# Side-chain requirements of a minibinder for a cyanobacterial peptidase A2 domain

A binder at this site had to accommodate two kinds of chemistry in close proximity: exposed leucines, which offer nonpolar surface, and charged side chains, which are costly to bury without a partner. The target was a peptidase A2 domain-containing protein from Cyanophyceae, possibly represented here by a single domain, and the binder was a 63-residue helical miniprotein.

Target sequence: MGEVRVTVKLINATDEKLINRGLLNPNLLRVYETQALVDTGATHAVIPMNIVQLLGLKISGQQIAEFADSRQEVVGLTSSVIIQIEGLDTIQTALVTGSEVLIGQTVLEDLNLLVDCRGERLTLNSKTS

Starting binder sequence: SIDWTLLERKIEDPEALQRALARRTDAQERFLDEGETTLEEFQRDIQAVSQELEELYRKAIAQ

All structures and effects on binding were computed, and none was measured. Each round introduced one mutation into the working design, the best binder up to that point, and was compared with it.

## Round 1. Phenylalanine 42 to tyrosine

Once phenylalanine 42 was changed to tyrosine, the predicted interaction with the target was essentially preserved. Both rings packed from helix 3 against target Leu18 and Leu23, and the added hydroxyl formed a hydrogen bond to the Leu23 backbone. That bond may only have repaid the cost of removing water from the hydroxyl. Phe42 was retained.

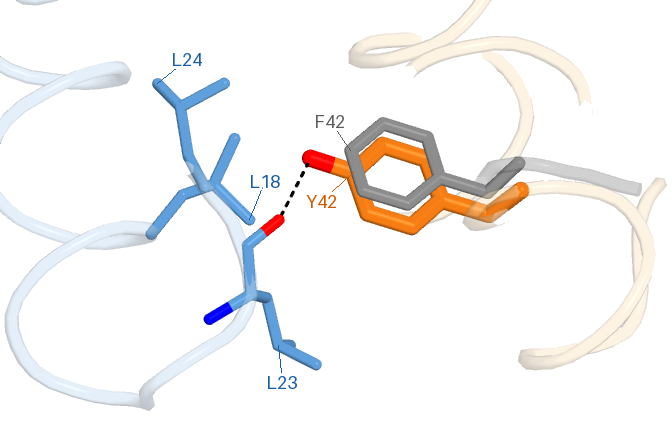
Phenylalanine 42 to tyrosine, with the old side chain in gray, the new one in orange and target Leu18, Leu23 and Leu24 in blue. The close-ups each come from a single predicted structure, whose polar contacts are dashed; a bond that most other predictions lack is treated as absent in the text.

## Round 2. Phenylalanine 31 to serine

With phenylalanine 31 mutated to serine, predicted binding suffered severely. The helix 2 ring had rested on target Leu18 and Leu23, whereas the variant could not be placed reliably on the target. A small, polar serine presumably could not stand in for the broad aromatic surface. Phe31 stayed.

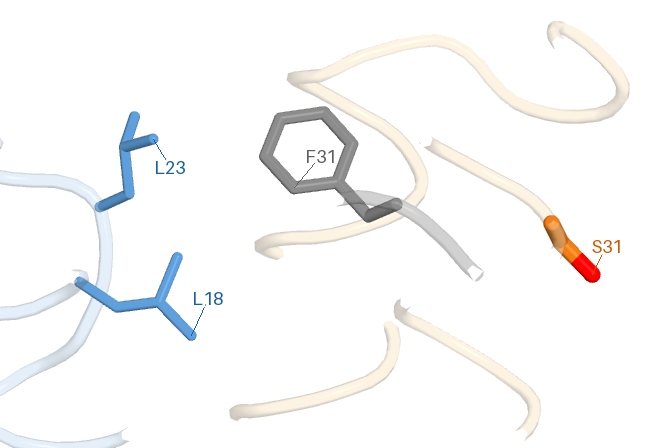
Phenylalanine 31 to serine, superimposed on the earlier pose beside target Leu18 and Leu23.

## Round 3. Arginine 24 to tryptophan

Mutating arginine 24 to tryptophan gave a binder predicted to be about as tight as the working design. From helix 2, the arginine had formed a salt bridge with target Asp15 and a hydrogen bond to the Leu28 backbone, while packing on Leu28 and the like-charged Arg30. Tryptophan traded the polar interactions for packing on target Leu24, Leu28 and Arg30. Binder Thr25 also lost touch with target Lys58, as did binder Phe42 with target Leu23. Gains and losses apparently cancelled, and the mutation was not adopted.

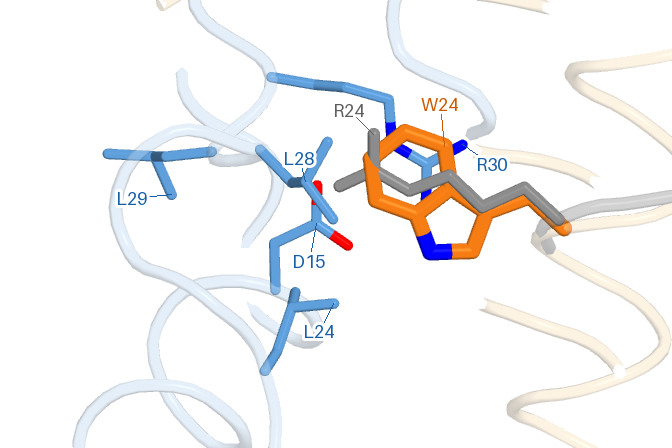
Arginine 24 to tryptophan, with target Asp15, Leu24, Leu28 and Arg30.

## Round 4. Valine 49 to isoleucine

Carrying the mutation of valine 49 to isoleucine, the binder was predicted to attach more firmly. Neither side chain made persistent contact with the target from this helix 3 position, so the interface offered no explanation. The extra carbon may have improved packing within the binder. Ile49 entered the working design.

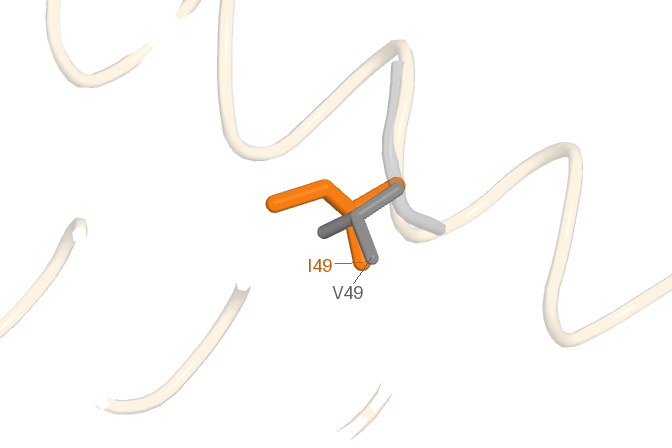
Valine 49 to isoleucine, with no target residue near enough to be drawn.

## Round 5. Glutamine 28 to serine

Once glutamine 28 became serine, the modelled interaction weakened. Glutamine had extended from helix 2 to hydrogen-bond with target Asp15 and pack on Leu18, but serine only grazed target Thr14 and Leu18. Although still polar, it was probably too short to reach a partner. Gln28 was kept.

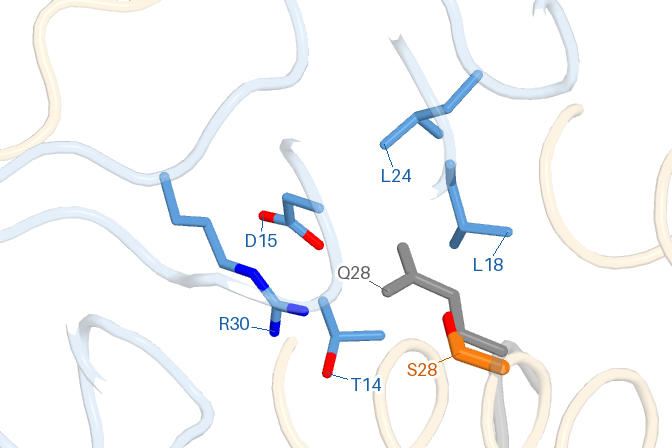
Glutamine 28 to serine, with target Thr14, Asp15, Leu18 and Arg30.

## Round 6. Serine 1 to valine

For serine 1 to valine, predicted binding declined. Both residues lay against target Asn27 at the binder's amino terminus, leaving the decline unexplained by contacts. An exposed chain end beside an amide may simply suit a polar residue better. The mutation was discarded.

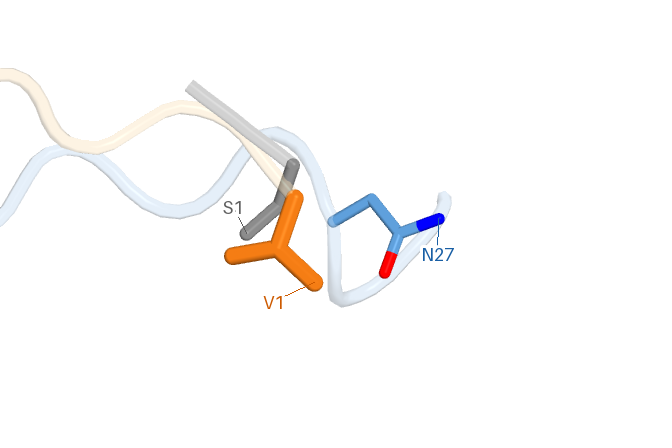
Serine 1 to valine, next to target Asn27.

## Round 7. Threonine 5 to phenylalanine

Changing threonine 5 to phenylalanine produced a binder predicted to be looser than the working design. In helix 1, threonine had packed on target Tyr32 and hydrogen-bonded to the backbone of Glu33, both in a strand. Phenylalanine kept only the Tyr32 contact. Binder Trp4 gained packing on target Leu54, but this apparently did not offset the loss at Glu33. Thr5 remained.

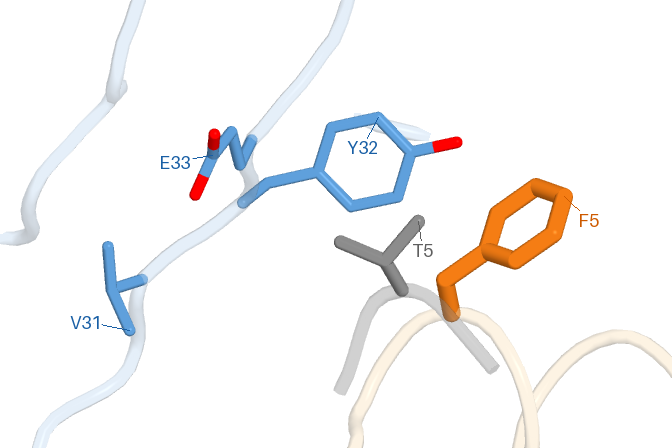
Threonine 5 to phenylalanine, with target Val31, Tyr32 and Glu33.

## Round 8. Serine 50 to asparagine

With serine 50 replaced by asparagine, the binder was expected to attach with about equal firmness. Either residue packed from helix 3 on target Leu28, and the amide found no hydrogen-bonding partner on the target. The working design was unchanged.

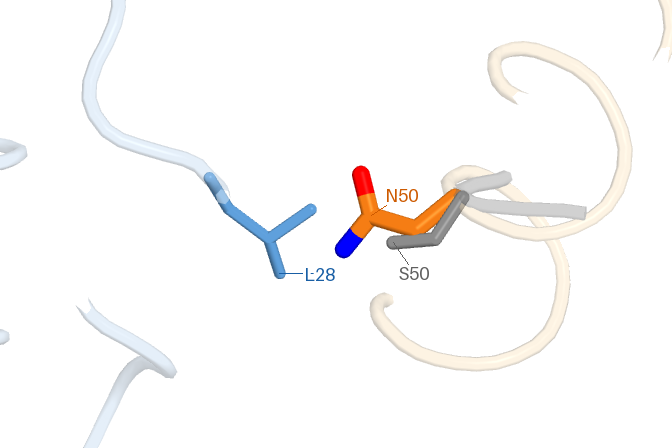
Serine 50 to asparagine, beside target Leu28.

## Round 9. Glutamate 29 to lysine

Once glutamate 29 was switched to lysine, the computed interaction was badly undermined. The helix 2 glutamate had packed against target Lys58 and formed a salt bridge with it, whereas lysine made no lasting contact. Binder Gln18 lost its packing on target Gln53, and binder Thr25 its hydrogen bond to the target's Gly56 backbone. A new salt bridge from binder Asp33 to target Lys58, and packing of binder Leu39 on target Leu23, did not compensate. The charge reversal probably shifted helix 2 on the target, and it was rejected.

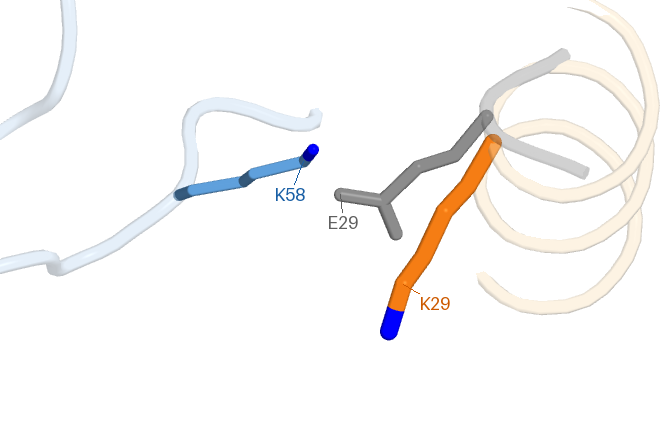
Glutamate 29 to lysine, with target Lys58.

## Round 10. Threonine 5 to methionine

In the case of threonine 5 to methionine, predicted binding improved. Methionine gave up the hydrogen bond to the backbone of target Glu33 but packed on both Tyr32 and Glu33. Its long, flexible side chain could plausibly lie along the strand in a way that the rigid phenylalanine could not. Met5 was carried forward alongside Ile49.

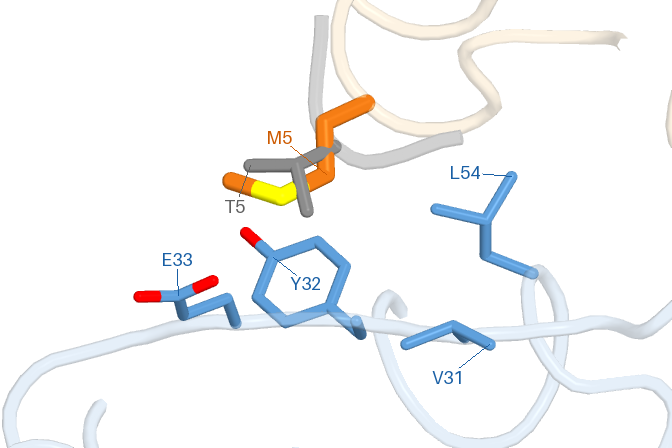
Threonine 5 to methionine, with target Val31, Tyr32, Glu33 and Leu54.

## Round 11. Glutamine 28 to leucine

Mutating glutamine 28 to leucine yielded a binder predicted to be far looser than the working design. Glutamine had engaged target Asp15 and Leu18, while the variant had no dependable bound arrangement. Leucine offered bulk but no hydrogen bonding, which probably made it a poor neighbour for the charged Asp15. Gln28 was retained.

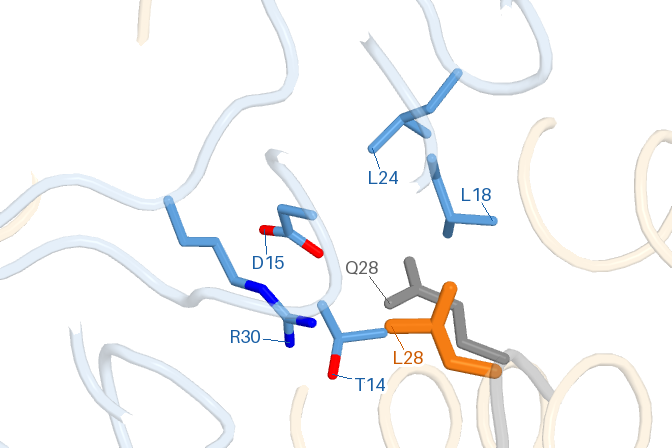
Glutamine 28 to leucine, with target Thr14, Asp15, Leu18 and Arg30.

## Round 12. Glutamine 28 to glutamate

Bearing glutamine 28 to glutamate, the binder was predicted to hold the target about as firmly as before. Glutamate packed on target Thr14 and Leu18 and replaced the hydrogen bond to Asp15 with a salt bridge to Arg30. Binder Phe31 also regained contact with target Leu18. Repulsion from the nearby Asp15 probably offset these gains. Together with serine and leucine, this suggested that the position needed both reach and a polar tip. Glutamine stayed in place.

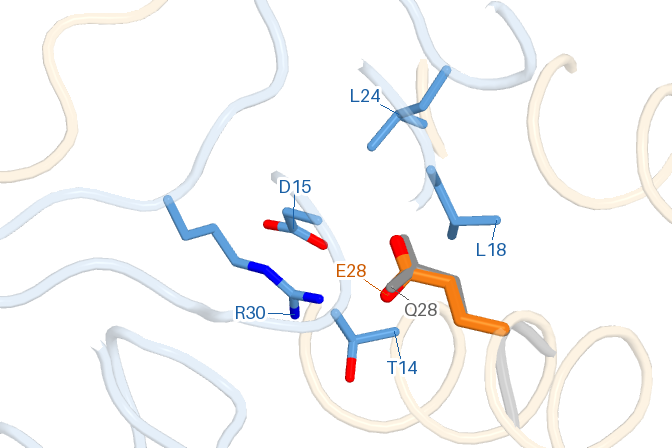
Glutamine 28 to glutamate, with target Thr14, Asp15, Leu18 and Arg30.

## Round 13. Methionine 5 to leucine

Once methionine 5 was exchanged for leucine, the predicted interaction weakened. Leucine still packed on target Tyr32 but no longer on Glu33, although binder Gln28 picked up contact with target Thr14. Being shorter and branched, leucine seemed unable to span both strand residues, so hydrophobicity alone appeared insufficient. Met5 was kept.

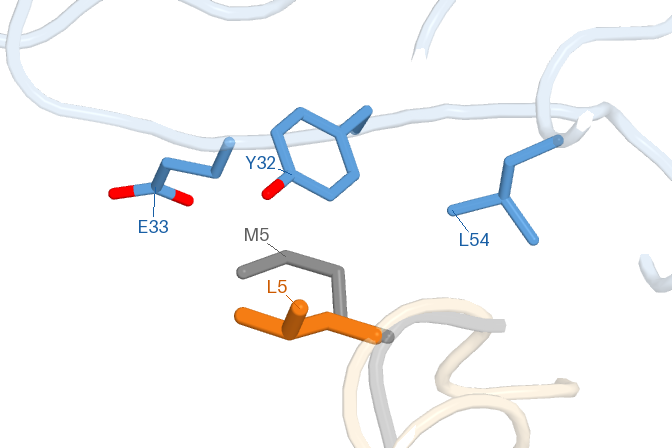
Methionine 5 to leucine, with target Tyr32, Glu33 and Leu54.

## Round 14. Glutamate 29 to proline

With glutamate 29 mutated to proline, computed binding fell sharply. No credible complex was obtained. Like lysine, proline removed the acidic partner of target Lys58, but it also lacks a backbone amide hydrogen and may have distorted helix 2. The two effects could not be separated, and Glu29 remained.

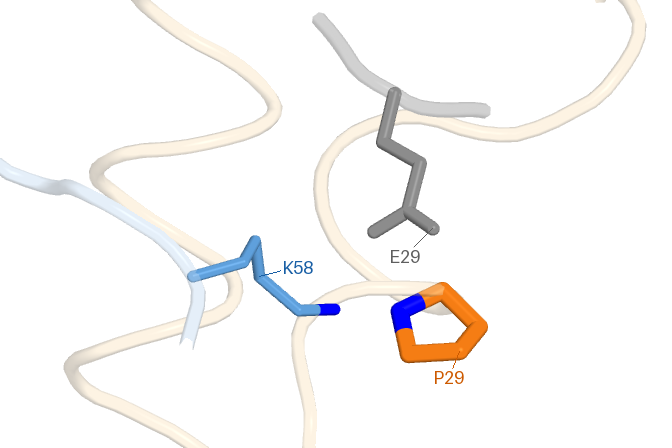
Glutamate 29 to proline, superimposed on the earlier pose beside target Lys58.

## Round 15. Methionine 5 to glutamate

Changing methionine 5 to glutamate gave a binder predicted to be much looser than the working design. Packing on target Tyr32 survived, but contact with Glu33 disappeared, as did the hydrogen bond between the backbone of binder Leu21 and target Arg30. Every unfavorable substitution at position 5 had lost Glu33, and a negative charge near that acidic residue may have deepened the penalty here. The mutation was dropped.

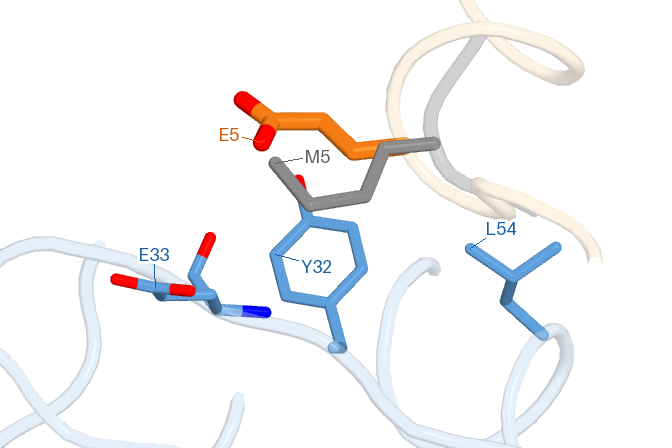
Methionine 5 to glutamate, with target Tyr32, Glu33 and Leu54.

## Round 16. Tryptophan 4 to phenylalanine

Carrying tryptophan 4 to phenylalanine, the binder was expected to attach less firmly. The helix 1 indole had packed on target Leu28, Leu29, Arg30 and Leu54 and hydrogen-bonded to the Leu29 backbone. Phenylalanine, smaller and without a ring NH, touched only Arg30. Both size and hydrogen bonding probably mattered, and Trp4 was retained.

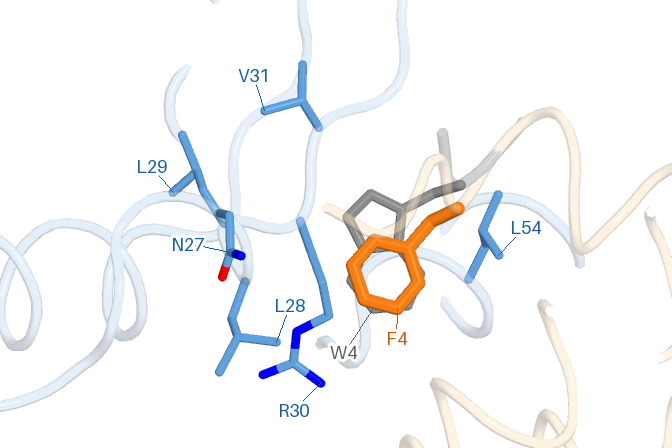
Tryptophan 4 to phenylalanine, with target Leu28, Leu29, Arg30 and Leu54.

## Round 17. Phenylalanine 31 to leucine

Once phenylalanine 31 became leucine, the modelled interaction was greatly weakened. In the working design the ring packed on target Leu23, whereas the variant's placement was uncertain. Since serine had fared similarly, the ring's size or shape seemed to matter more than nonpolar character alone. So modest a contact hardly explained the loss, and the ring may also have supported the binder's fold. Phe31 stayed.

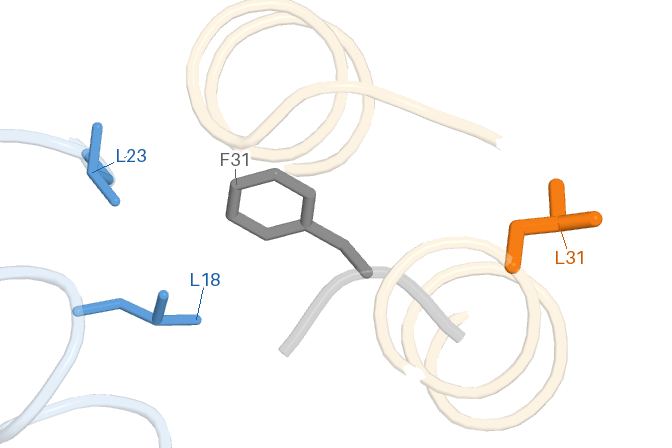
Phenylalanine 31 to leucine, superimposed on the earlier pose beside target Leu18 and Leu23.

## Round 18. Leucine 21 to valine

For leucine 21 to valine, predicted binding was largely unaffected. The shorter helix 2 residue no longer packed on target Leu54, and binder Trp4 lost its packing on target Leu28 and Leu29. The hydrogen bond to target Arg30 persisted, being made by the binder's backbone. The contacts did not reveal why the lost packing cost so little. Leu21 was kept.

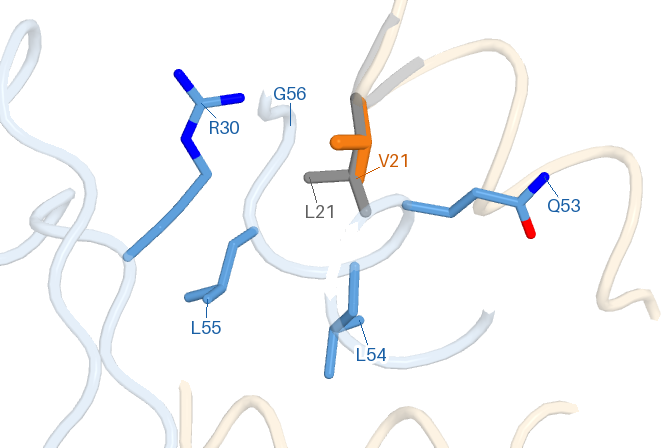
Leucine 21 to valine, with target Arg30, Gln53, Leu54 and Gly56.

## Round 19. Arginine 24 to leucine

Mutating arginine 24 to leucine produced a binder predicted to be far tighter than the working design. Leucine gave up the salt bridge to target Asp15 and the contacts with target Leu28, but still packed on Arg30 without repelling it. Binder Gln28 gained a hydrogen bond to target Arg30, binder Ile46 packed on target Leu24, and binder Glu54 hydrogen-bonded to target Asn27. Tryptophan had also removed the charge, on an earlier background and without benefit, so leucine's compactness probably helped by letting neighbouring residues close in. Leu24 was adopted in the binder.

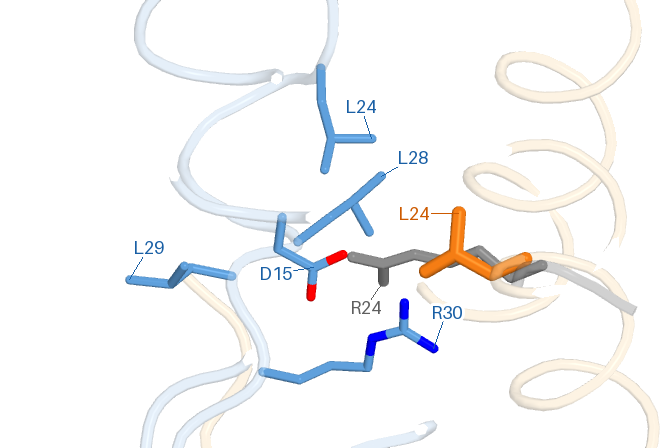
Arginine 24 to leucine, with target Asp15, Leu24, Leu28 and Arg30.

## The resulting design

The best design combined threonine 5 to methionine, arginine 24 to leucine and valine 49 to isoleucine. It was predicted to bind far better than the starting design, with a confidently modelled interface.

Final binder sequence: SIDWMLLERKIEDPEALQRALARLTDAQERFLDEGETTLEEFQRDIQAISQELEELYRKAIAQ

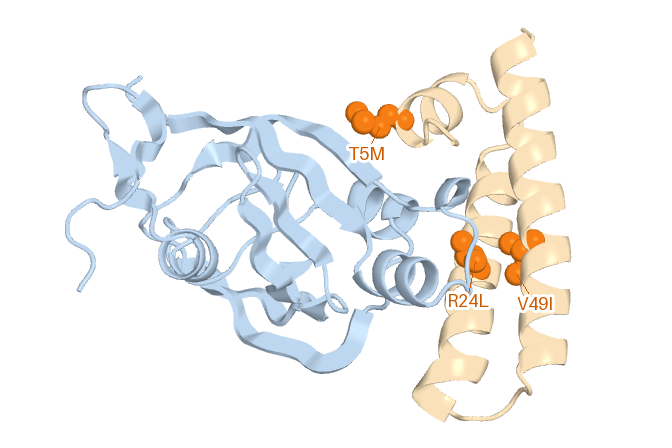
The final complex, with the target in pale blue, the binder in pale orange and the mutated side chains as orange spheres.

## What the predictions favored at this site

Binder helices 1 and 2 carried most of the interface. In helix 1, the predictions favored tryptophan at position 4, covering target Leu28 to Arg30 and Leu54, and flexible methionine at position 5, spanning target Tyr32 and Glu33. In helix 2, they favored compact, uncharged leucine at position 24 against target Arg30, a long polar side chain at position 28 near target Asp15 and Arg30, and glutamate at position 29 opposite target Lys58.

Phenylalanine was strongly preferred at binder position 31, although it made no steady target contact in the final model. Isoleucine at position 49 helped, apparently indirectly, while positions 21, 42 and 50 tolerated the conservative mutations tested.

The predictions argued most strongly against an acid at binder position 5, leucine at 28, lysine or proline at 29, and loss of the ring at 31. Smaller penalties followed valine at position 1, phenylalanine at 4 or 5, leucine at 5 and serine at 28. An added hydrogen bond or salt bridge did not guarantee a predicted gain, and a side chain's fit to all of its neighbours appeared to matter more.